Q: The target is bacterial 2,3,4,5-tetrahydropyridine-2,6-dicarboxylate N-acetyltransferase.

Target sequence: MIYTLDGTTPKIADGVFLAPNSSVIGNVEIAENASVWFGVVIRGDNDLMRIGEGSNIQDNCVLHSDPGFSLTIGRNCTIGHSAIVHGCTIGDGTLIGMGATVLNGAVIGQNCLIGAGALVTEKTVIPDNSLVVGSPARVKRELGKEQIEGLNQSAIHYQENSNWFSEELSSKFLDR

Starting minibinder: SEEIEAIRQLIMIGFDLEDLEAIFGGFPGNEILKELKEFLKKHGGYDPKDNSEENKKKLYKLAMEFLDEYEKSH

A model of the two together, with the target as the first chain:
Amino acid sequence: MIYTLDGTTPKIADGVFLAPNSSVIGNVEIAENASVWFGVVIRGDNDLMRIGEGSNIQDNCVLHSDPGFSLTIGRNCTIGHSAIVHGCTIGDGTLIGMGATVLNGAVIGQNCLIGAGALVTEKTVIPDNSLVVGSPARVKRELGKEQIEGLNQSAIHYQENSNWFSEELSSKFLDR
Amino acid sequence: SEEIEAIRQLIMIGFDLEDLEAIFGGFPGNEILKELKEFLKKHGGYDPKDNSEENKKKLYKLAMEFLDEYEKSH
Repeated sequence: MIYTLDGTTPKIADGVFLAPNSSVIGNVEIAENASVWFGVVIRGDNDLMRIGEGSNIQDNCVLHSDPGFSLTIGRNCTIGHSAIVHGCTIGDGTLIGMGATVLNGAVIGQNCLIGAGALVTEKTVIPDNSLVVGSPARVKRELGKEQIEGLNQSAIHYQENSNWFSEELSSKFLDR
Repeated sequence: SEEIEAIRQLIMIGFDLEDLEAIFGGFPGNEILKELKEFLKKHGGYDPKDNSEENKKKLYKLAMEFLDEYEKSH
């Protein structure tokens, strides 16, 4: 569902897959080839929320912001199932592990891997190419070239999946 | 399964067992990683503290054998 709030309608590029039960509200921009999966809530009732080209927002994620804390997700990012991404900046090619939480003012660099269930606390700055784990999150080590390429391939795979679902998804109530 | 394939892909792109445990350790019930860890203990020749290319190849080989057999248990 796409919702207009106070005259502001989400700007969604052509070719974006939006799952039928997702909710995208207000001051939100979603670029080409991005995908928003089942049960996702993207609530743009404050500052601008931008999702970059080719990025995937997986099932049951919550994307929100507070006044003064816009949300920017770069290109070819992966936001894993049930992540909470709140008023932060996520650099191109970064993967946010399932169930992770990223809080206001955090700045995560390009090509990072945030481990499952990690808590990236407010205003934390994470350098490019980092493996980051824990609650609270800490940089464990730097990623290598092959690891970074693998993150990019994962995002591309989800773009292919979004095309598959855009073409082949249908609904049927199971009655009787 | 998605989980088996994710573990396979991460190993293929150079993540070791310590990395995998850190990446997935925040989620309960990652039984596949627990079983892989036990498999590696029982099938000697792999040393988690050895950074040599020979040891990395042993991890890759053993992990792929385990994951293949794990899939067949379906």

A: Every structure and binding effect here is computed rather than measured.

Q: The first mutant swaps binder Ala22, which rests against target Val133 and Lys140, to Met. True or false: this is predicted to strengthen binding.

A: False; predicted binding is essentially unchanged. Met22 only grazes target Leu131, Val133 and Lys140, and binder Gly14 loses its backbone hydrogen bond to target Gln147. The extra length seems to add no useful packing, and the starting design remains the running best.

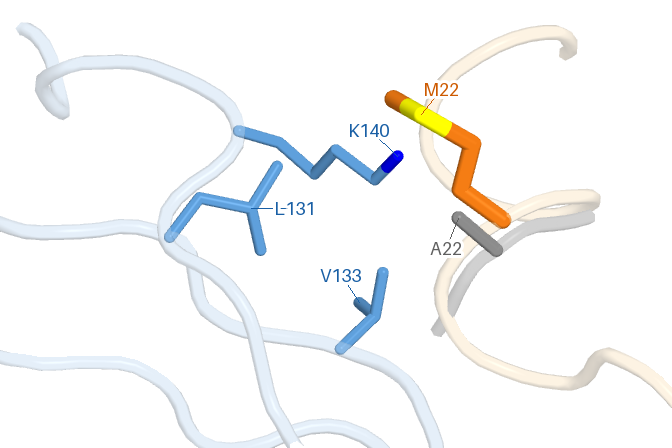
Ala22 to Met, with the old side chain gray, the new one orange, and target Leu131, Val133 and Lys140 blue. Throughout, dashed lines are the polar contacts of just the one model drawn; the text goes by what most predictions agree on, which may be fewer bonds.

Q: Predict the consequence of Ile13 to Val, Phe15 to Leu and Asp19 to Glu. Ile13 touches target Gly150; Phe15 covers target Leu113, Leu143 and Gln147; Asp19 meets target Leu131 and forms a salt bridge with target Arg141.

A: Probably weaker engagement, so the swaps are dropped. No reliable bound structure emerges, leaving no contacts to show which is responsible.

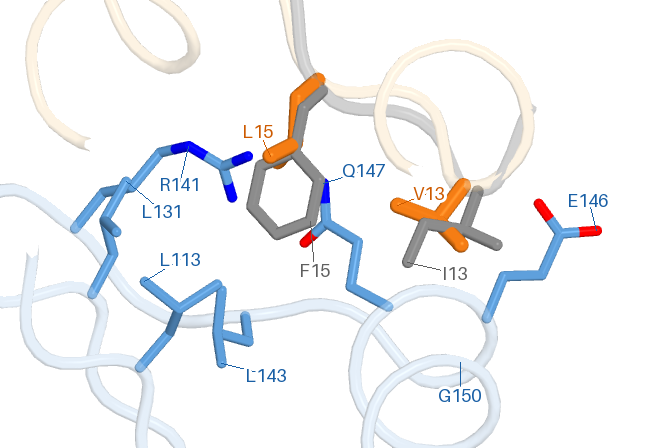
Ile13 to Val and Phe15 to Leu, laid onto the earlier pose near target Leu113, Leu143, Gln147 and Gly150.

Q: Would Phe15 to Leu alone, in the loop against target Leu113, Leu143 and Gln147, make the binder better?

A: Probably, yes, and it becomes the running best. Leu15 keeps only target Leu113, but binder Leu10 and Ile13 now reach that residue too. Binder Gln9 gains a hydrogen bond to target Ser154, while binder Ile23 leaves target Leu131. A smaller hydrophobic side chain may let the first helix settle closer.

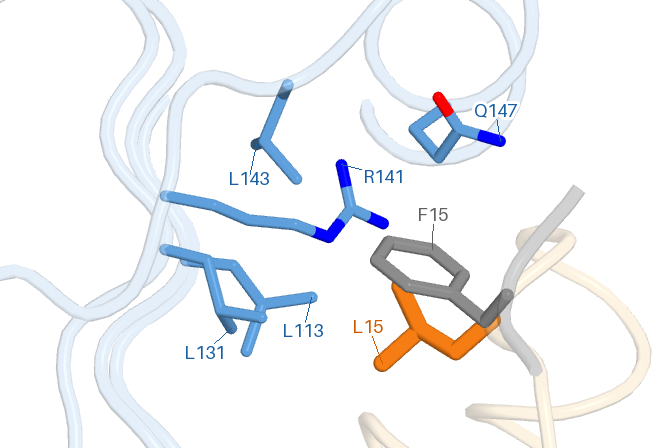
Phe15 to Leu beside target Leu113, Leu143 and Gln147.

Q: Take Glu2 to Pro, Gln9 to Phe and Glu18 to Asp. Glu2 brushes target Met98, Gln9 hydrogen-bonds to target Ser154, and Glu18 pairs with target Lys140. Is this mutant's predicted binding weaker than that of the running best, or stronger?

A: Stronger, most likely, and all three carry forward. Phe9 lies against target Leu95, Leu151 and Ser154, and Pro2 skims target His81 and Met98. Binder Asp18 and Asp19 both pair with target Lys140, though binder Ile13 loses some packing. Covering the leucines and sharing the lysine are both plausible gains, but neither is isolated.

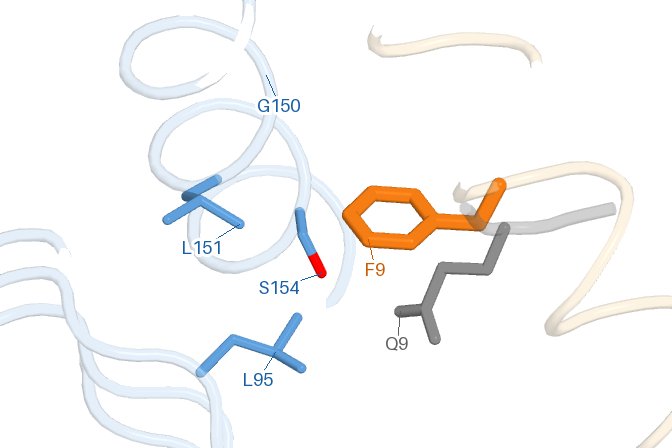
Gln9 to Phe beside target Leu95, Leu151 and Ser154.

Q: Characterise the binding outcome of Ile13 to Arg, where the binder's first helix meets target Gly150.

A: Severely impaired binding is predicted, and the swap is rejected. No dependable pose emerges. Glycine has no side chain, so the fit against that target helix may be too close for a long, charged residue.

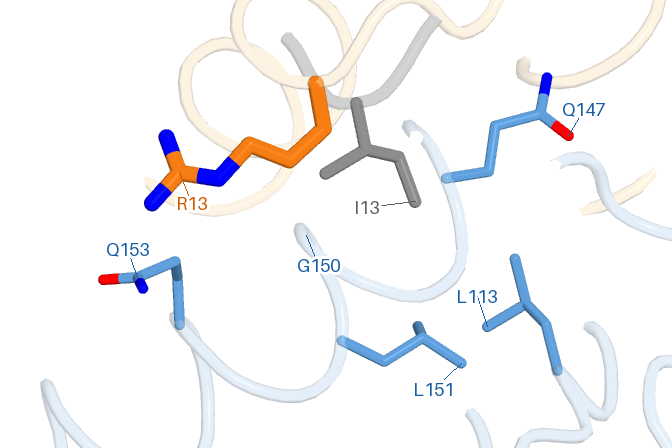
Ile13 to Arg near target Gln147, Gly150 and Leu151.

Q: Would you expect Pro2 to Ile, Glu3 to Val, Asp19 to Glu and Ala22 to Leu to help? The first two graze target Met98. Asp19 contacts target Leu131, Lys140 and Arg141, and Ala22 meets target Val133 and Lys140.

A: No, they should hinder engagement, so the running best stands. Ile2 settles on target His81 and Met98, Val3 makes no lasting contact, and Leu22 keeps alanine's partners. Glu19 retains target Leu131 and Arg141, but both it and binder Asp18 lose their salt bridges to target Lys140. That loss may outweigh the added packing.

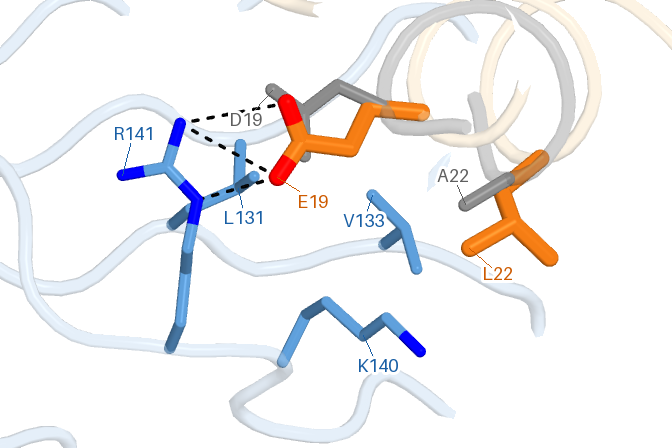
Asp19 to Glu and Ala22 to Leu beside target Leu131, Val133, Lys140 and Arg141.

Q: Ala22 sits by target Val133 and Lys140, binder Ile23 lies on target Gly115 and Ala116, and binder Phe27 now has no steady partner. True or false: Ala22 to Arg, Ile23 to Tyr and Phe27 to Leu are expected to strengthen binding.

A: False; predicted binding gets much weaker, and none is kept. Tyr23 adds target Gly97 and Leu113, and Leu27 reaches target Ala116 and Gly117. However, Arg22 brings positive charge near target Arg141, and both salt bridges to target Lys140 disappear. Disrupted charge pairing is a plausible cause.

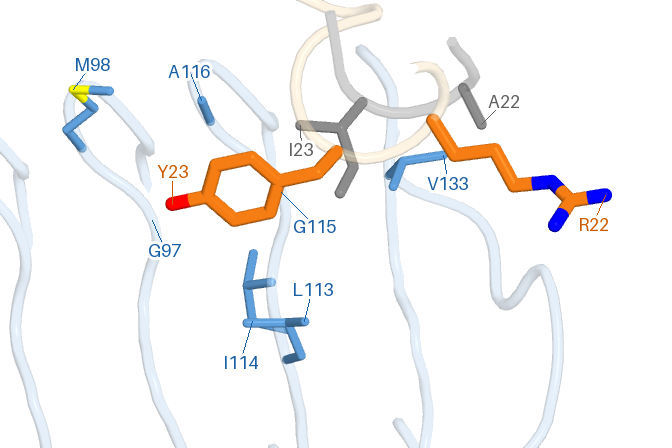
Ile23 to Tyr and Ala22 to Arg near target Gly97, Leu113, Gly115, Ala116 and Val133.

Q: Predict the consequence of Ile13 to Thr, Ala22 to Trp and Ile23 to Tyr. Ile13 touches target Gly150, Ala22 target Val133 and Lys140, and Ile23 target Gly115 and Ala116.

A: Probably much weaker engagement, so the running best stays. The mutant cannot be placed with confidence. Two large rings may crowd the interface, or threonine may weaken hydrophobic packing.

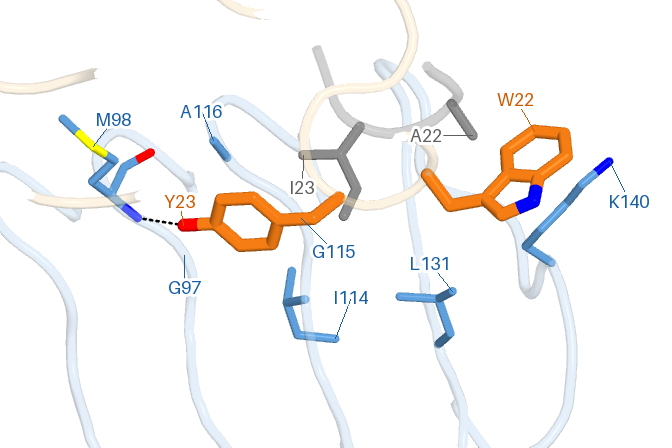
Ile23 to Tyr and Ala22 to Trp near target Gly115, Ala116, Leu131 and Lys140.

Q: Would Phe9 to Asn, Asp19 to Gln and Phe24 to Tyr make the binder better? Phe9 covers target Leu95, Leu151 and Ser154, Asp19 bridges target Lys140 and Arg141, and Phe24 touches target Ala116.

A: Probably not; it looks far worse and is set aside. Its bound position is uncertain. Removing a hydrophobic anchor and a negative charge together could explain the drop, though the new hydroxyl may also matter.

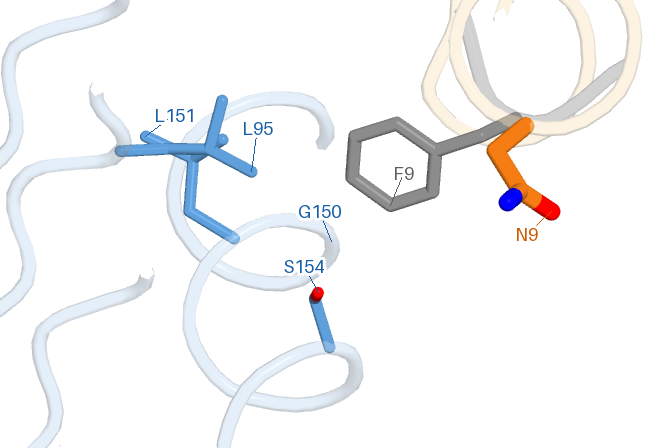
Phe9 to Asn, laid onto the earlier pose beside target Leu95, Leu151 and Ser154.

Q: Consider Met12 to Lys, Phe27 to Gln, Asn30 to Glu and Asn55 to Ala, all at positions without steady target contact. Does this mutant's modelled binding come out weaker or stronger?

A: Stronger, most likely, making it the running best. Gln27 lightly brushes target Ala116 and Gly117, and the others still lack partners. The contacts do not explain the gain.

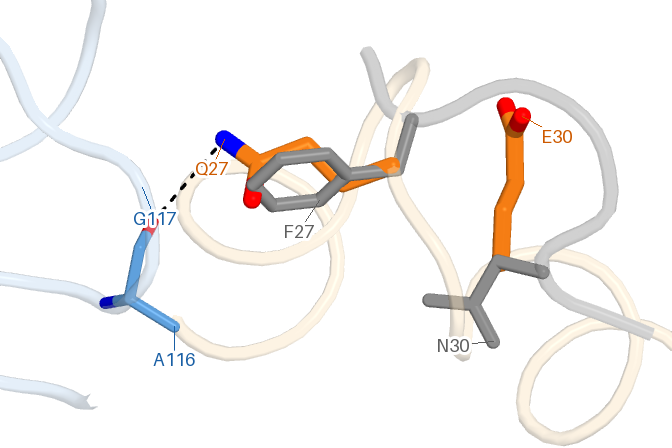
Phe27 to Gln and Asn30 to Glu, with target Ala116 and Gly117.

Q: Characterise the outcome of Ile13 to Glu. Ile13 rests on target Gly150 and has a backbone hydrogen bond to target Gln147.

A: Greatly impaired binding is expected, so isoleucine stays. No convincing pose is found. With both charges faring badly here, the likely problem is burying a charged group against the target helix.

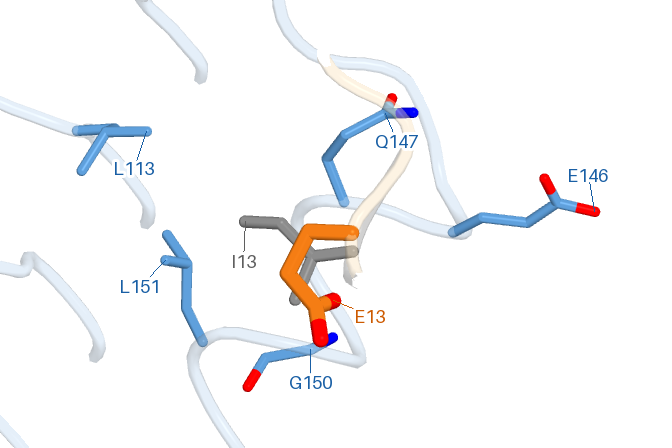
Ile13 to Glu near target Glu146, Gln147 and Gly150.

Q: Would you expect Ala6 to Met, Leu10 to Val, Ala22 to Leu and Gln27 to Ser to help? Ala6 grazes target Met98, Leu10 meets target Leu113, Ala22 meets target Val133 and Lys140, and Gln27 skims target Ala116 and Gly117.

A: No, they should hinder engagement badly, and they are discarded. Without a trustworthy pose, the cause is unclear. Valine's shorter reach and lower preference for helices might contribute.

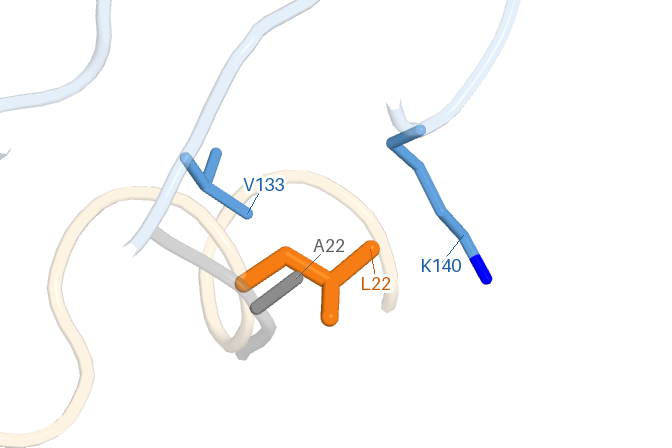
Ala22 to Leu beside target Val133 and Lys140.

Q: Next come Phe9 to Thr, Leu10 to Trp, Gly14 to Leu and Ala22 to Leu. Phe9 covers target Leu95, Leu151 and Ser154; Leu10 touches target Leu113; Gly14 hydrogen-bonds to target Gln147; Ala22 meets target Val133 and Lys140. True or false: these are predicted to strengthen binding.

A: False; modelled binding gets far weaker, and the running best holds. The binder shifts, with Trp10 on target Leu95, Leu113, Ile114 and Gly115, and Leu14 on target Leu113 and Gln147. Thr9 and Leu22 make only faint contact, binder Leu15 leaves target Leu113, and binder Asp19 loses target Leu131 and Lys140. The new bulk may pry established contacts apart.

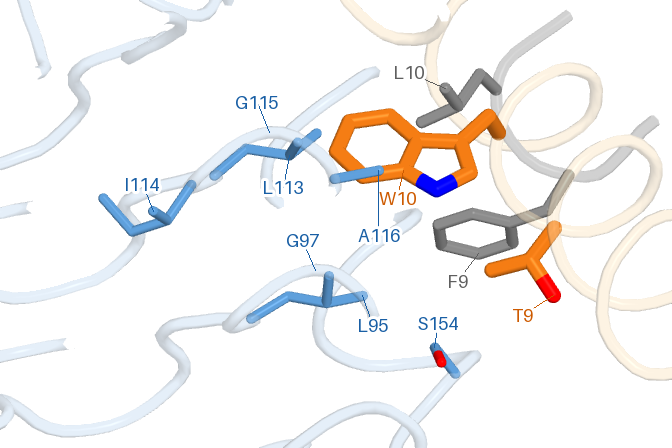
Leu10 to Trp and Phe9 to Thr near target Leu95, Leu113, Gly115 and Ser154.

Q: Predict the consequence of Gly25 to Glu and Gly45 to Leu, both in binder loops, with Ala63 to Gly in the fourth helix. None consistently touches the target.

A: Probably stronger engagement, and all three join the running best. The new residues form no steady contacts either, and binder Ile23 loses its packing against target Ala116. The interface offers no clear explanation.

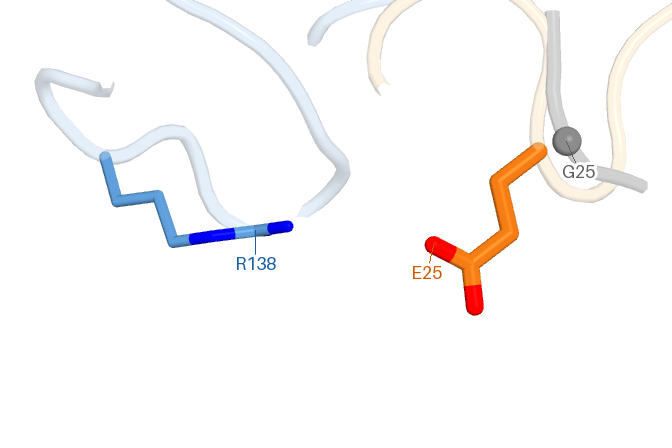
Gly25 to Glu, with target Arg138.

Q: Would Glu53 to Pro, in the binder's fourth helix and without a target partner, make the binder better?

A: Probably not; it looks unchanged, so Glu53 stays. Proline makes no stable target contact either, which may be why the swap matters little.

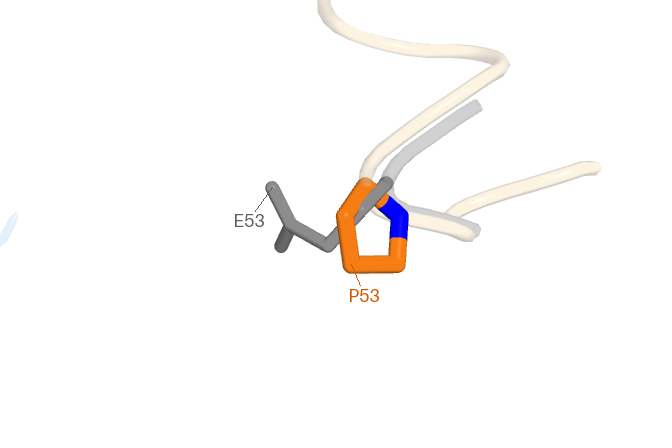
Glu53 to Pro, with no target residue close enough to draw.

Q: Take Ile13 to Val, Asp18 to Glu and Gln27 to Phe. Ile13 contacts target Gln147 and Gly150, Asp18 pairs with target Lys140, and Gln27 rests on target Gly117. Is this mutant predicted to be weaker than the running best, or stronger?

A: Weaker, most likely, so none is adopted. Val13 touches the same partners but lacks the backbone hydrogen bond. Glu18 keeps the salt bridge, and Phe27 spreads over target Met98, Ala116 and Gly117. The lost bond may matter more than the added contact, though the swaps cannot be separated.

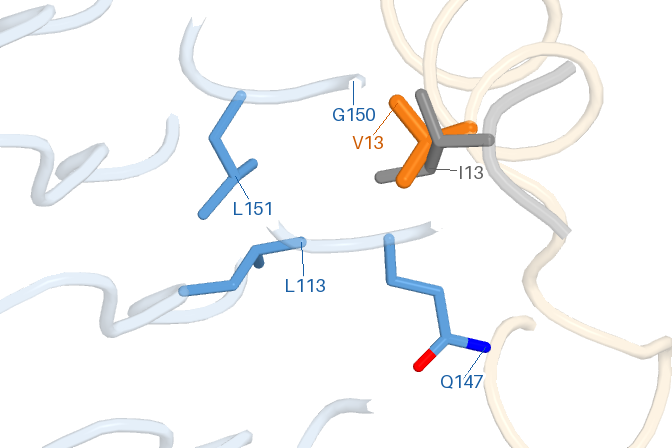
Ile13 to Val beside target Gln147 and Gly150.

Q: Which design is best overall?

A: The one combining Glu2 to Pro, Gln9 to Phe, Met12 to Lys, Phe15 to Leu, Glu18 to Asp, Gly25 to Glu, Phe27 to Gln, Asn30 to Glu, Gly45 to Leu, Asn55 to Ala and Ala63 to Gly. It is predicted to bind far better than the start, with a confidently modelled interface.

Its sequence: SPEIEAIRFLIKIGLDLDDLEAIFEGQPGEEILKELKEFLKKHGLYDPKDNSEEAKKKLYKLGMEFLDEYEKSH

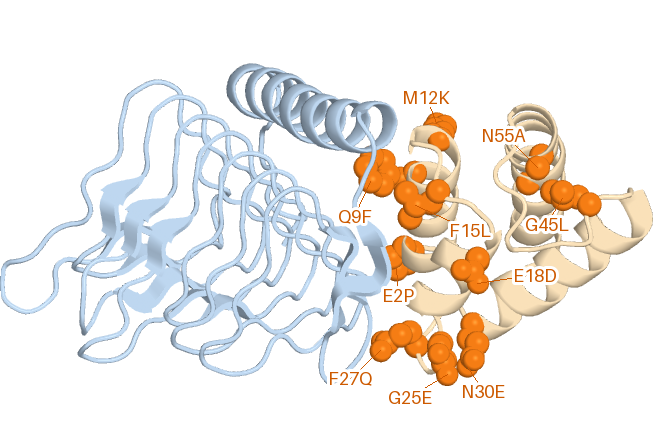
The whole final complex, with the target pale blue, the binder pale orange and side chains that differ from the start as orange spheres.

Q: What does this target want from a binder?

A: The predictions favor fitted hydrophobic packing beside an acidic pair. Binder Phe9 covers target Leu95 and Leu151, binder Ile13 fits against target Gly150, and binder Leu15 meets target Leu113, faring better than phenylalanine. The backbone at binder Ile13 and Gly14 hydrogen-bonds to target Gln147. On the binder's second helix, Asp18 and Asp19 share target Lys140, with Asp19 also reaching target Arg141, while nonpolar Ala22 and Ile23 lie against target Val133.

They disfavor charge at binder position 13. Less certainly, because those swaps come in groups, they also disfavor small polar residues at 9, added bulk at 10, 14 and 23, replacing aspartate at 19, and positive charge at 22. Extra contact tends to bring no predicted benefit when it costs existing salt bridges or backbone hydrogen bonds.